# Tuning a minibinder against a winged helix-turn-helix regulator

The target is a winged helix-turn-helix transcriptional regulator from Myxococcia, possibly just one domain of the full protein. Its binding site is mostly helical, mixing hydrophobic and charged side chains, with loop residues alongside. All structures and binding effects here are computed estimates that would need experimental confirmation.

Target sequence: MSPRVTSRRVSAPPFPLFSQDTFCQKGAEIIKALAHPLRLRIAARLAASPATVGTLADELGIAQATVSQQLAILRARNLVGPARAGERGPYRILERRVRHMLNCLHGCIQERIRGERS

Starting minibinder, 91 residues: MSESEIFNEWFKKILRNAAKEVTKSFEEAMKKFTPEQREIVQQAYNEFMKFIDYLKEADLSEEKKLGYLYAVFSFMDEFDKLLEKFEEENQ

A model of the two together, with the target as the first chain:
Amino acid sequence: MSPRVTSRRVSAPPFPLFSQDTFCQKGAEIIKALAHPLRLRIAARLAASPATVGTLADELGIAQATVSQQLAILRARNLVGPARAGERGPYRILERRVRHMLNCLHGCIQERIRGERS
Amino acid sequence: MSESEIFNEWFKKILRNAAKEVTKSFEEAMKKFTPEQREIVQQAYNEFMKFIDYLKEADLSEEKKLGYLYAVFSFMDEFDKLLEKFEEENQ
Repeated sequence: MSPRVTSRRVSAPPFPLFSQDTFCQKGAEIIKALAHPLRLRIAARLAASPATVGTLADELGIAQATVSQQLAILRARNLVGPARAGERGPYRILERRVRHMLNCLHGCIQERIRGERS
Repeated sequence: MSESEIFNEWFKKILRNAAKEVTKSFEEAMKKFTPEQREIVQQAYNEFMKFIDYLKEADLSEEKKLGYLYAVFSFMDEFDKLLEKFEEENQ
């Protein structure tokens, strides 16, 4: 006897929240934090698996200080954070929406860099 | 040409990419869910596509368009959660 799925009404579209200027401002700041070439590369790497600052620097070919600065920007928007308690150790993606952001933003940015038709 | 035109082309490309991603997931879901689950997924998909269509035509500042991109990505995440919930229920 299969358990019955109780239909749960999907929340109304987020239109009411998006009529608030403050929400749109905060959303725009999150997009700007991620819509940056270096931060996209860091986020994409972290989306695959947690990584330390040293690992990110080595794999991406960029200075550890630069990685730390970019992680701080991402962390301020709660996009990434330490995988375990404490400030040292691997970082991981905290924001689940990052996968959609990476797919949609990274592809568009790559197209513009390569000079493809818009 | 104008920076505004460049931004708007970029914005529309992101909307097209988002629509493409959600449509792919929607089509996969319709192959494997119960009729009741498909009705709910269809409704969510229709709401998403209405939102995309609104954004393509909306006369909004660049700042508001960026904020609404965050809304688009939030909707996509809610859609994924819905699909994951139904997949788990069907296992």

The site spans the target's helical stretches around D21–K32 and R96–R112, plus nearby loop residues such as P14 and F18. The binder faces it mainly with helices 1 and 3. Each trial makes substitutions in the running best, initially the starting design, and is compared with it.

## 1. What does W10K + A18F do to helix 1?

Prediction: The effect is negative, and the starting design stays. Binder W10 rests against target L105, C108 and R112, while binder A18 just grazes target C104. The variant has no reliable placement. Lysine may suit that greasy patch poorly, or phenylalanine may crowd the interface.

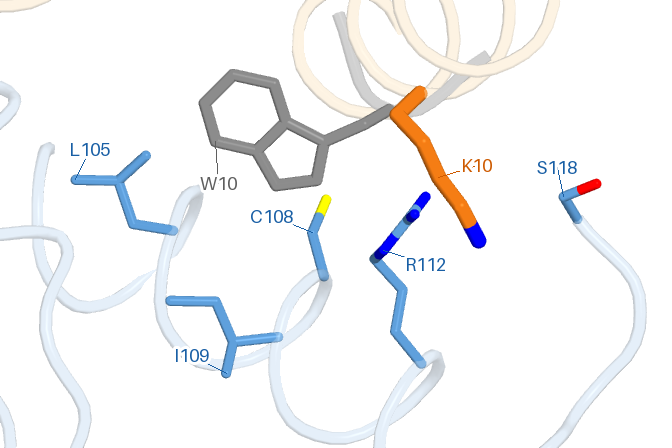
W10K laid onto the earlier pose near target L105, C108 and R112, with the old side chain gray, the new one orange and target residues blue. The close-ups each come from a single predicted structure, whose polar contacts are dashed; only those that persist from model to model count as bonds in the text.

## 2. How does E21D + E89A, shortening two acids, fare?

Prediction: It underperforms in silico and is dropped. Binder E21, on helix 1, hydrogen-bonds to target H100, whereas binder E89, on helix 3, has no lasting contact. The variant's binding mode is uncertain, perhaps because aspartate cannot reach the histidine.

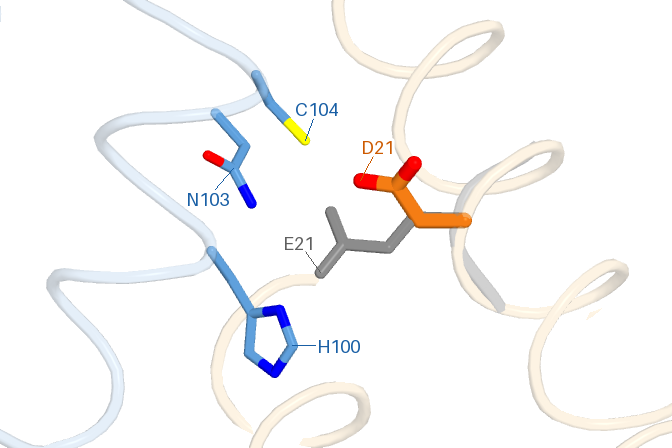
E21D laid onto the earlier pose, with target H100, N103 and C104.

## 3. What follows from A18V + L69E?

Prediction: A loss, with no dependable pose. Binder L69, on helix 3, lies against target I31, and placing a charge beside that hydrocarbon is probably costly. Valine also adds bulk near target C104, so the blame may be shared.

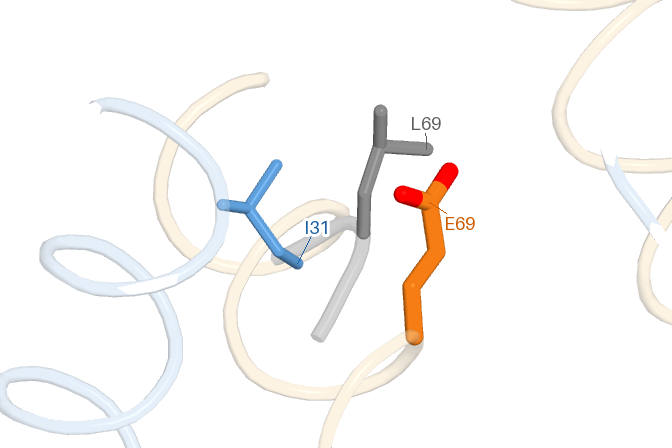
L69E beside target I31.

## 4. Does the conservative pair I14V + S74T matter?

Prediction: The effect is positive, making this the running best. Binder V14 keeps isoleucine's contacts with target L105 and C108 and adds C104. On helix 3, T74 preserves serine's hydrogen bond to target R97.

The pose shifts, bringing binder I6 against target R112 and separating binder F75 from target P14. A smaller residue at 14 may let helix 1 settle differently, but neither substitution is tested alone.

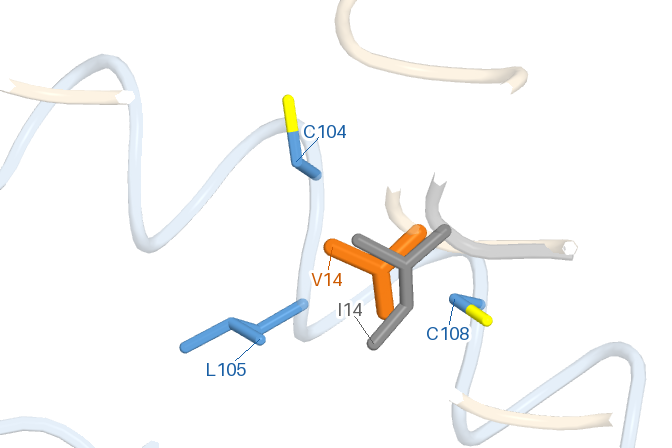
I14V with target C104, L105 and C108.

## 5. What happens with the new charges of K50E + M76R?

Prediction: The pair is strongly damaging, and the complex can no longer be modelled convincingly. Binder K50, on helix 2, has no regular target partner, but M76, on helix 3, nestles against target H100 and C104. Arginine probably substitutes poorly for that nonpolar contact.

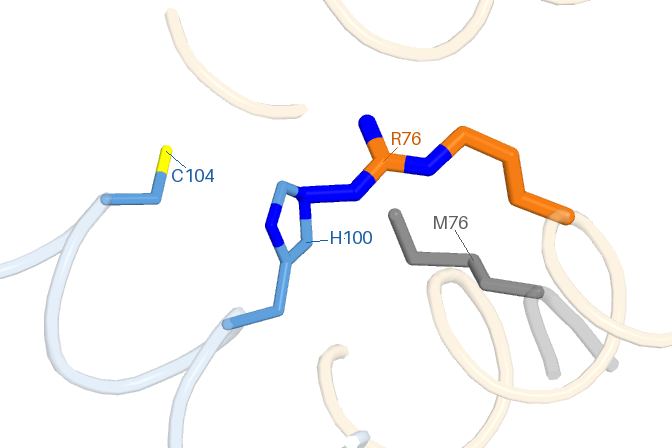
M76R with target H100 and C104.

## 6. Where does E21K + F73A leave the design?

Prediction: Far behind the running best, without a settled pose. Binder F73, on helix 3, sits among target I31, H100, M101, C104 and L105, bridging both helical stretches. Alanine would leave much of that space empty, while E21K removes the carboxylate that bonds to target H100.

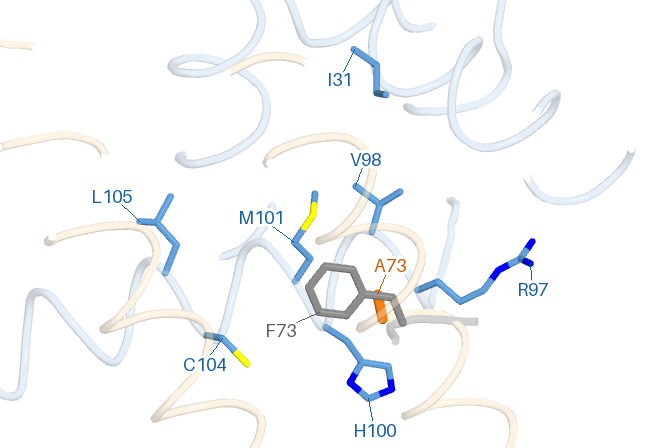
F73A with target I31, H100, M101, C104 and L105.

## 7. Does W10F + E84D change anything?

Prediction: It is tolerated, with about the same outcome, so the running best stays. Binder F10 retains tryptophan's contacts with target L105, C108 and R112 and adds I109, while binder K13 comes to rest against target E111. On helix 3, the shorter D84 loses the salt bridge to target R96. These effects may cancel, or each may be small.

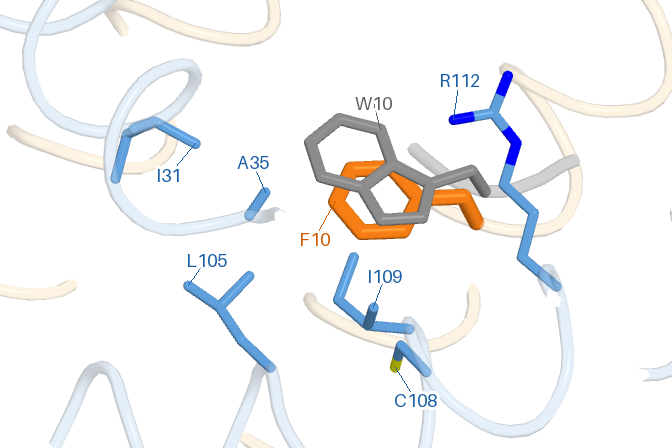
W10F with target L105, C108, I109 and R112.

## 8. What is the effect of A18Y + L82A?

Prediction: A large loss, with no credible docking. Binder A18 only brushes target C104, and L82, on helix 3, has no persistent target contact. Every larger residue tried at 18 has accompanied a loss, suggesting limited room, although removing leucine could also weaken the binder's fold.

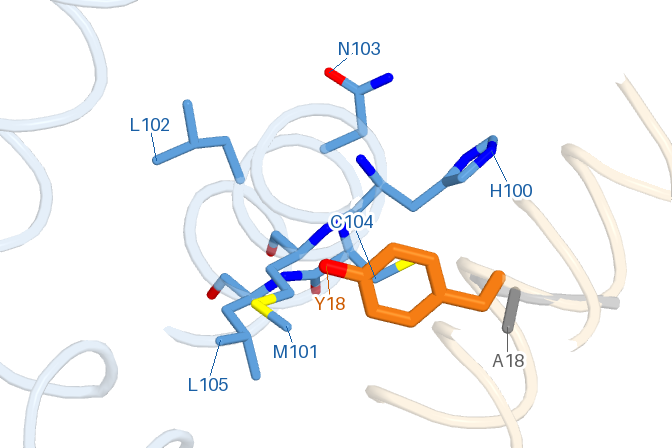
A18Y laid onto the earlier pose, with target residues H100 through L105.

## 9. How does V14Q + T74S compare?

Prediction: It underperforms badly in silico, and its placement is unresolved. Serine at 74 already bonded to target R97 in the starting design, so glutamine is the likelier culprit. It would put a polar amide where binder V14 meets target C104, L105 and C108.

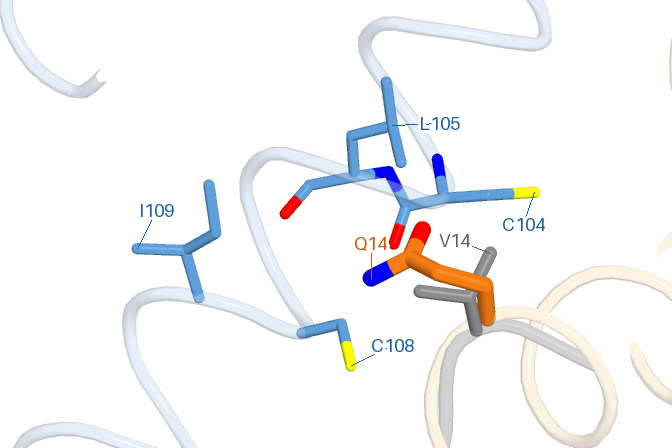
V14Q laid onto the earlier pose, with target C104, L105 and C108.

## 10. What does I6V + N17E bring to helix 1?

Prediction: The effect is strongly negative, leaving no trustworthy pose. Binder I6 leans on target R112, and N17 both touches target C104 and hydrogen-bonds to its backbone. Valine shortens the reach, and glutamate, unlike asparagine, normally cannot donate a side-chain hydrogen bond. Either could matter.

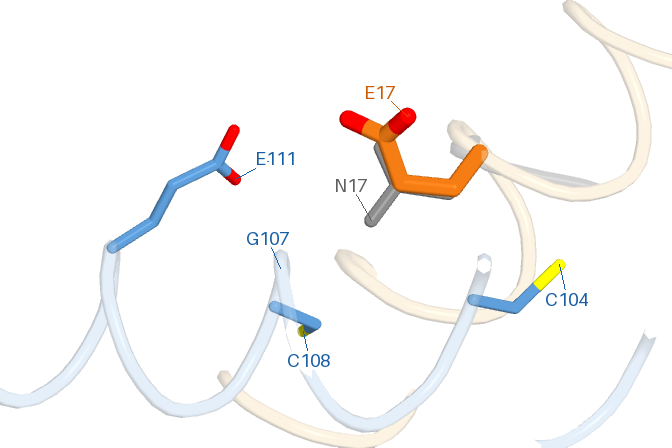
N17E laid onto the earlier pose, with target C104, C108 and E111.

## 11. How does helix 3 respond to D77S + D80P?

Prediction: A large loss, with no well-defined complex. Binder D77 lies along target R96 and R97, forming a salt bridge with R96, and D80 hydrogen-bonds to target H100. Both acids disappear from this basic patch, and proline may also distort the helix.

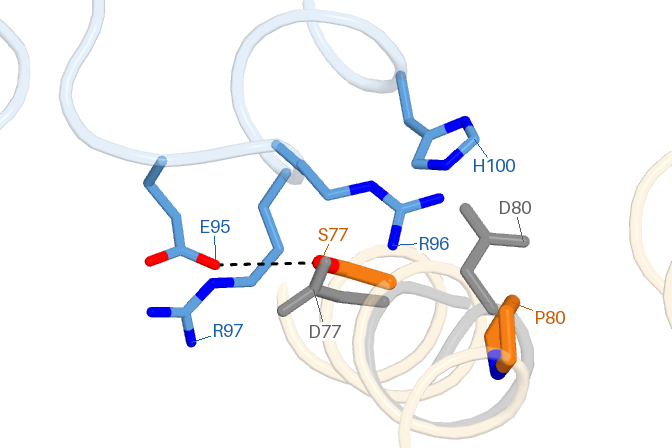
D77S and D80P with target R96, R97 and H100.

## 12. What comes of the histidines in Y70H + E84H?

Prediction: They are highly damaging, and the binder finds no convincing position. Binder Y70, on helix 3, fits among target F23, G27, I30, I31, R97 and M101 and hydrogen-bonds to R97. Smaller, more polar histidine probably fills that space poorly. The E84 salt bridge to target R96 also goes, though trial 7 tolerates its loss.

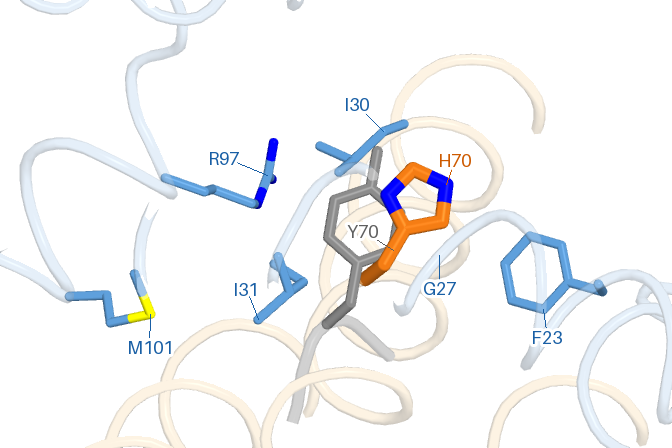
Y70H with target F23, G27, I30, I31, R97 and M101.

## 13. What does E63Q + L66F do early in helix 3?

Prediction: The effect is sharply negative, with the pose in doubt. Binder E63 touches target A28 and forms a salt bridge with K32, while L66 tucks against target A28, I31 and K32. Glutamine gives up the charge pairing, and phenylalanine may be the wrong shape.

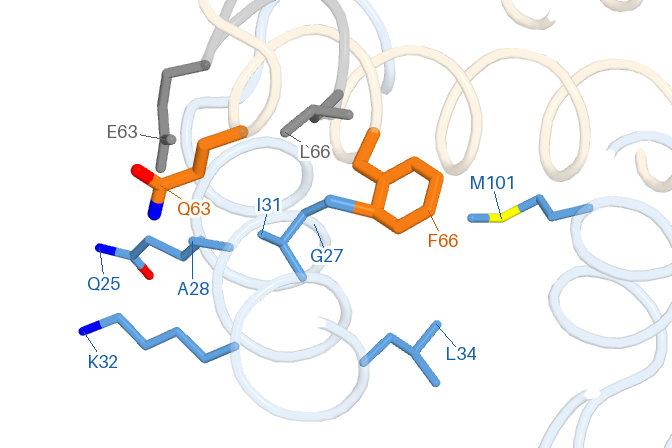
E63Q and L66F with target A28, I31 and K32.

## 14. Does V41I + E47K on helix 2 make a difference?

Prediction: The pair is advantageous and becomes the running best. Binder position 41 has no consistent target contact before or after. E47 skims target R9 and F15, whereas K47 has no steady partner. Elsewhere, binder A71 gains contact with target F18. The substituted residues' own contacts do not explain the gain.

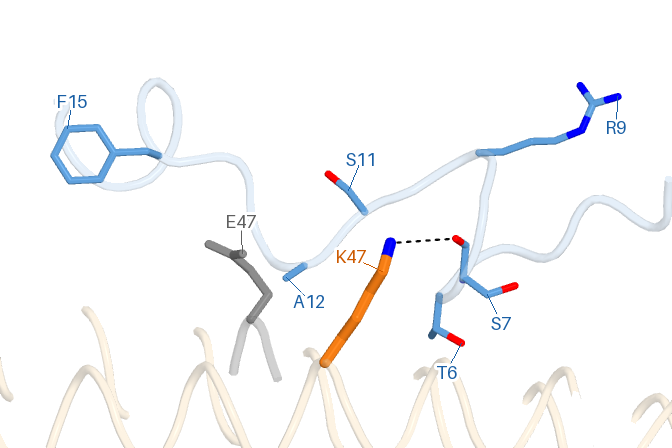
E47K with target R9, A12 and F15.

## 15. How does the more hydrophobic A71W + E78L perform?

Prediction: It underperforms in silico and is set aside. On helix 3, W71 trades alanine's contact with target F18 for P14 and F23, and L78 grazes target A12 where glutamate had no regular partner.

The pose shifts: binder Y68 loses target F18, and binder K81 approaches the like-charged target R96. The added bulk may displace the helix at a cost greater than the new contacts repay.

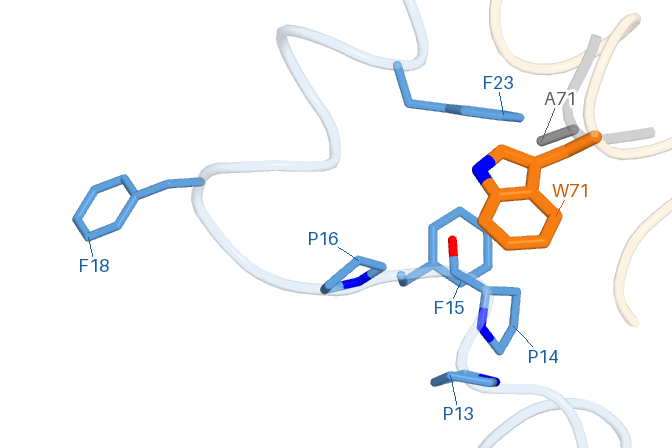
A71W with target P14, F18 and F23.

## 16. What is the result of K47M + F73A?

Prediction: A large loss, and no reliable binding mode. Binder K47 has no stable target contact, while F73 sits among target I31, H100, M101, C104 and L105. With trial 6 giving the same result using a different companion substitution, removing the ring is the likely cause.

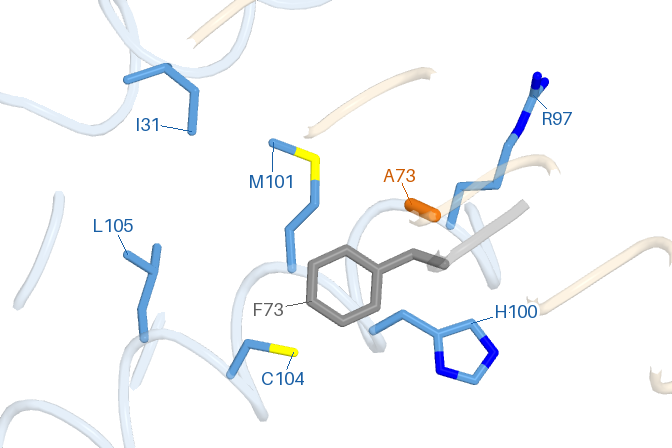
F73A with target I31, H100, M101, C104 and L105.

## 17. How does L66I + M76K affect helix 3?

Prediction: It is severely damaging, leaving the docking uncertain. Isoleucine branches closer to the backbone than binder L66, which may spoil the fit with target A28, I31 and K32. Lysine, like arginine in trial 5, puts a positive charge where binder M76 meets target H100 and C104.

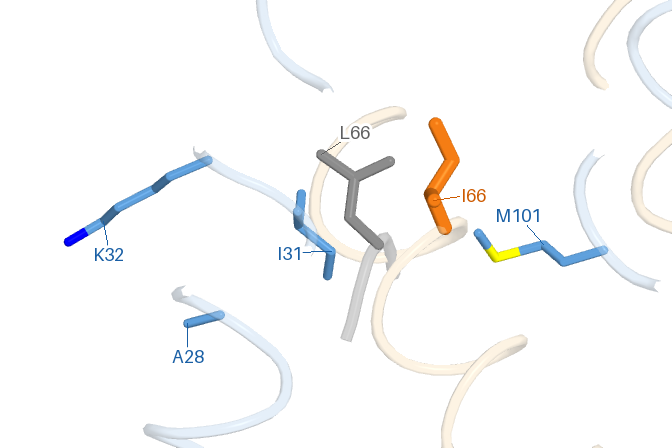
L66I with target A28, I31 and K32.

## 18. What about I40K + D80N?

Prediction: The effect is negative, so the running best stands. Binder N80 keeps aspartate's hydrogen bond to target H100, and position 40, on helix 2, has no lasting target contact in either form. The contacts do not explain the loss. Less negative charge near target R96, or a disturbed binder fold, might contribute.

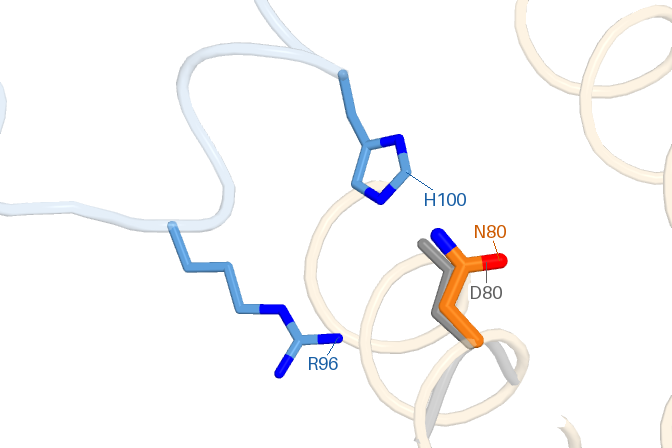
D80N with target R96 and H100, the old binder laid onto the new pose.

## 19. What happens with K13H + F75M?

Prediction: A gain, giving a new running best. On helix 1, H13 gives up lysine's contacts with target C108 and E111, including the E111 salt bridge, and binder W10 also loses C108. Position 75, on helix 3, has no persistent target contact either way. These contacts cannot account for the improvement.

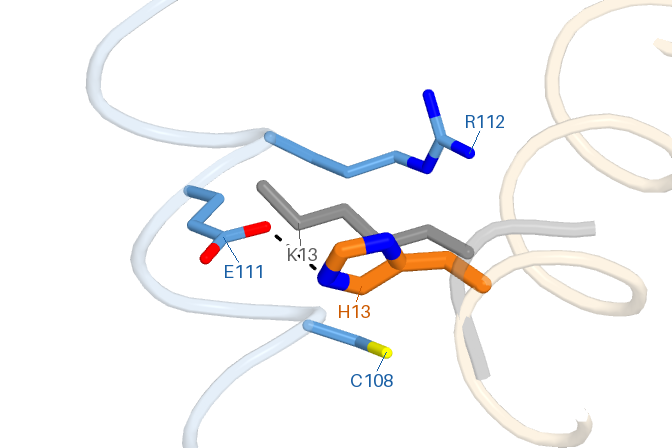
K13H with target C108, E111 and R112.

## The final design

The overall best carries K13H + I14V + V41I + E47K + S74T + F75M. It far outperforms the starting design in silico, and its interface is predicted with confidence.

Final sequence: MSESEIFNEWFKHVLRNAAKEVTKSFEEAMKKFTPEQREIIQQAYNKFMKFIDYLKEADLSEEKKLGYLYAVFTMMDEFDKLLEKFEEENQ

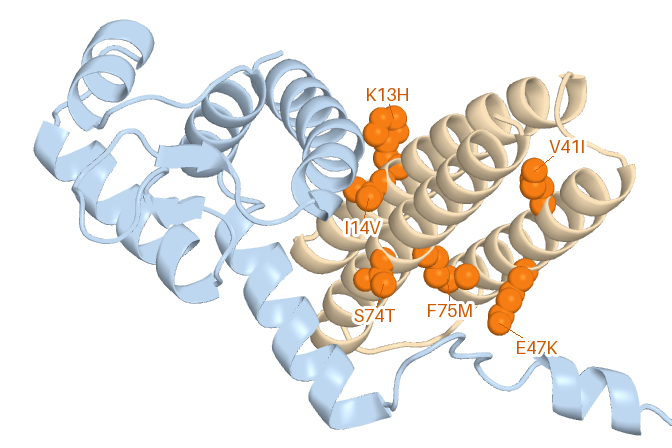
The final complex, with the target pale blue, the binder pale orange and side chains that differ from the start as orange spheres.

## What this target wants from a binder

The predictions favor a hydrophobic center on binder helix 3, though paired substitutions make each position's role an inference. F73 spans target I31 and the H100–L105 stretch, and Y70 combines broad packing with a hydrogen bond to target R97. Around them, the favored design keeps leucines at 66 and 69 against target I31, methionine at 76 against H100 and a small residue at 71.

On helix 1, the predictions favor an aromatic residue at 10 and a compact hydrophobic one at 14, both facing target L105. They also favor keeping alanine at 18, and asparagine at 17 for its bond to the target's C104 backbone.

Polar partners surround this center. Binder E63 pairs with target K32, D77 with R96, T74 with R97, and E21 and D80 with H100. The salt bridges from binder positions 13 and 84 appear more dispensable.

The predictions argue against shrinking the aromatics at 70 and 73, placing charged or polar groups at 10, 14, 69 or 76, adding bulk at 18 or 71, reshaping L66, or putting proline in helix 3.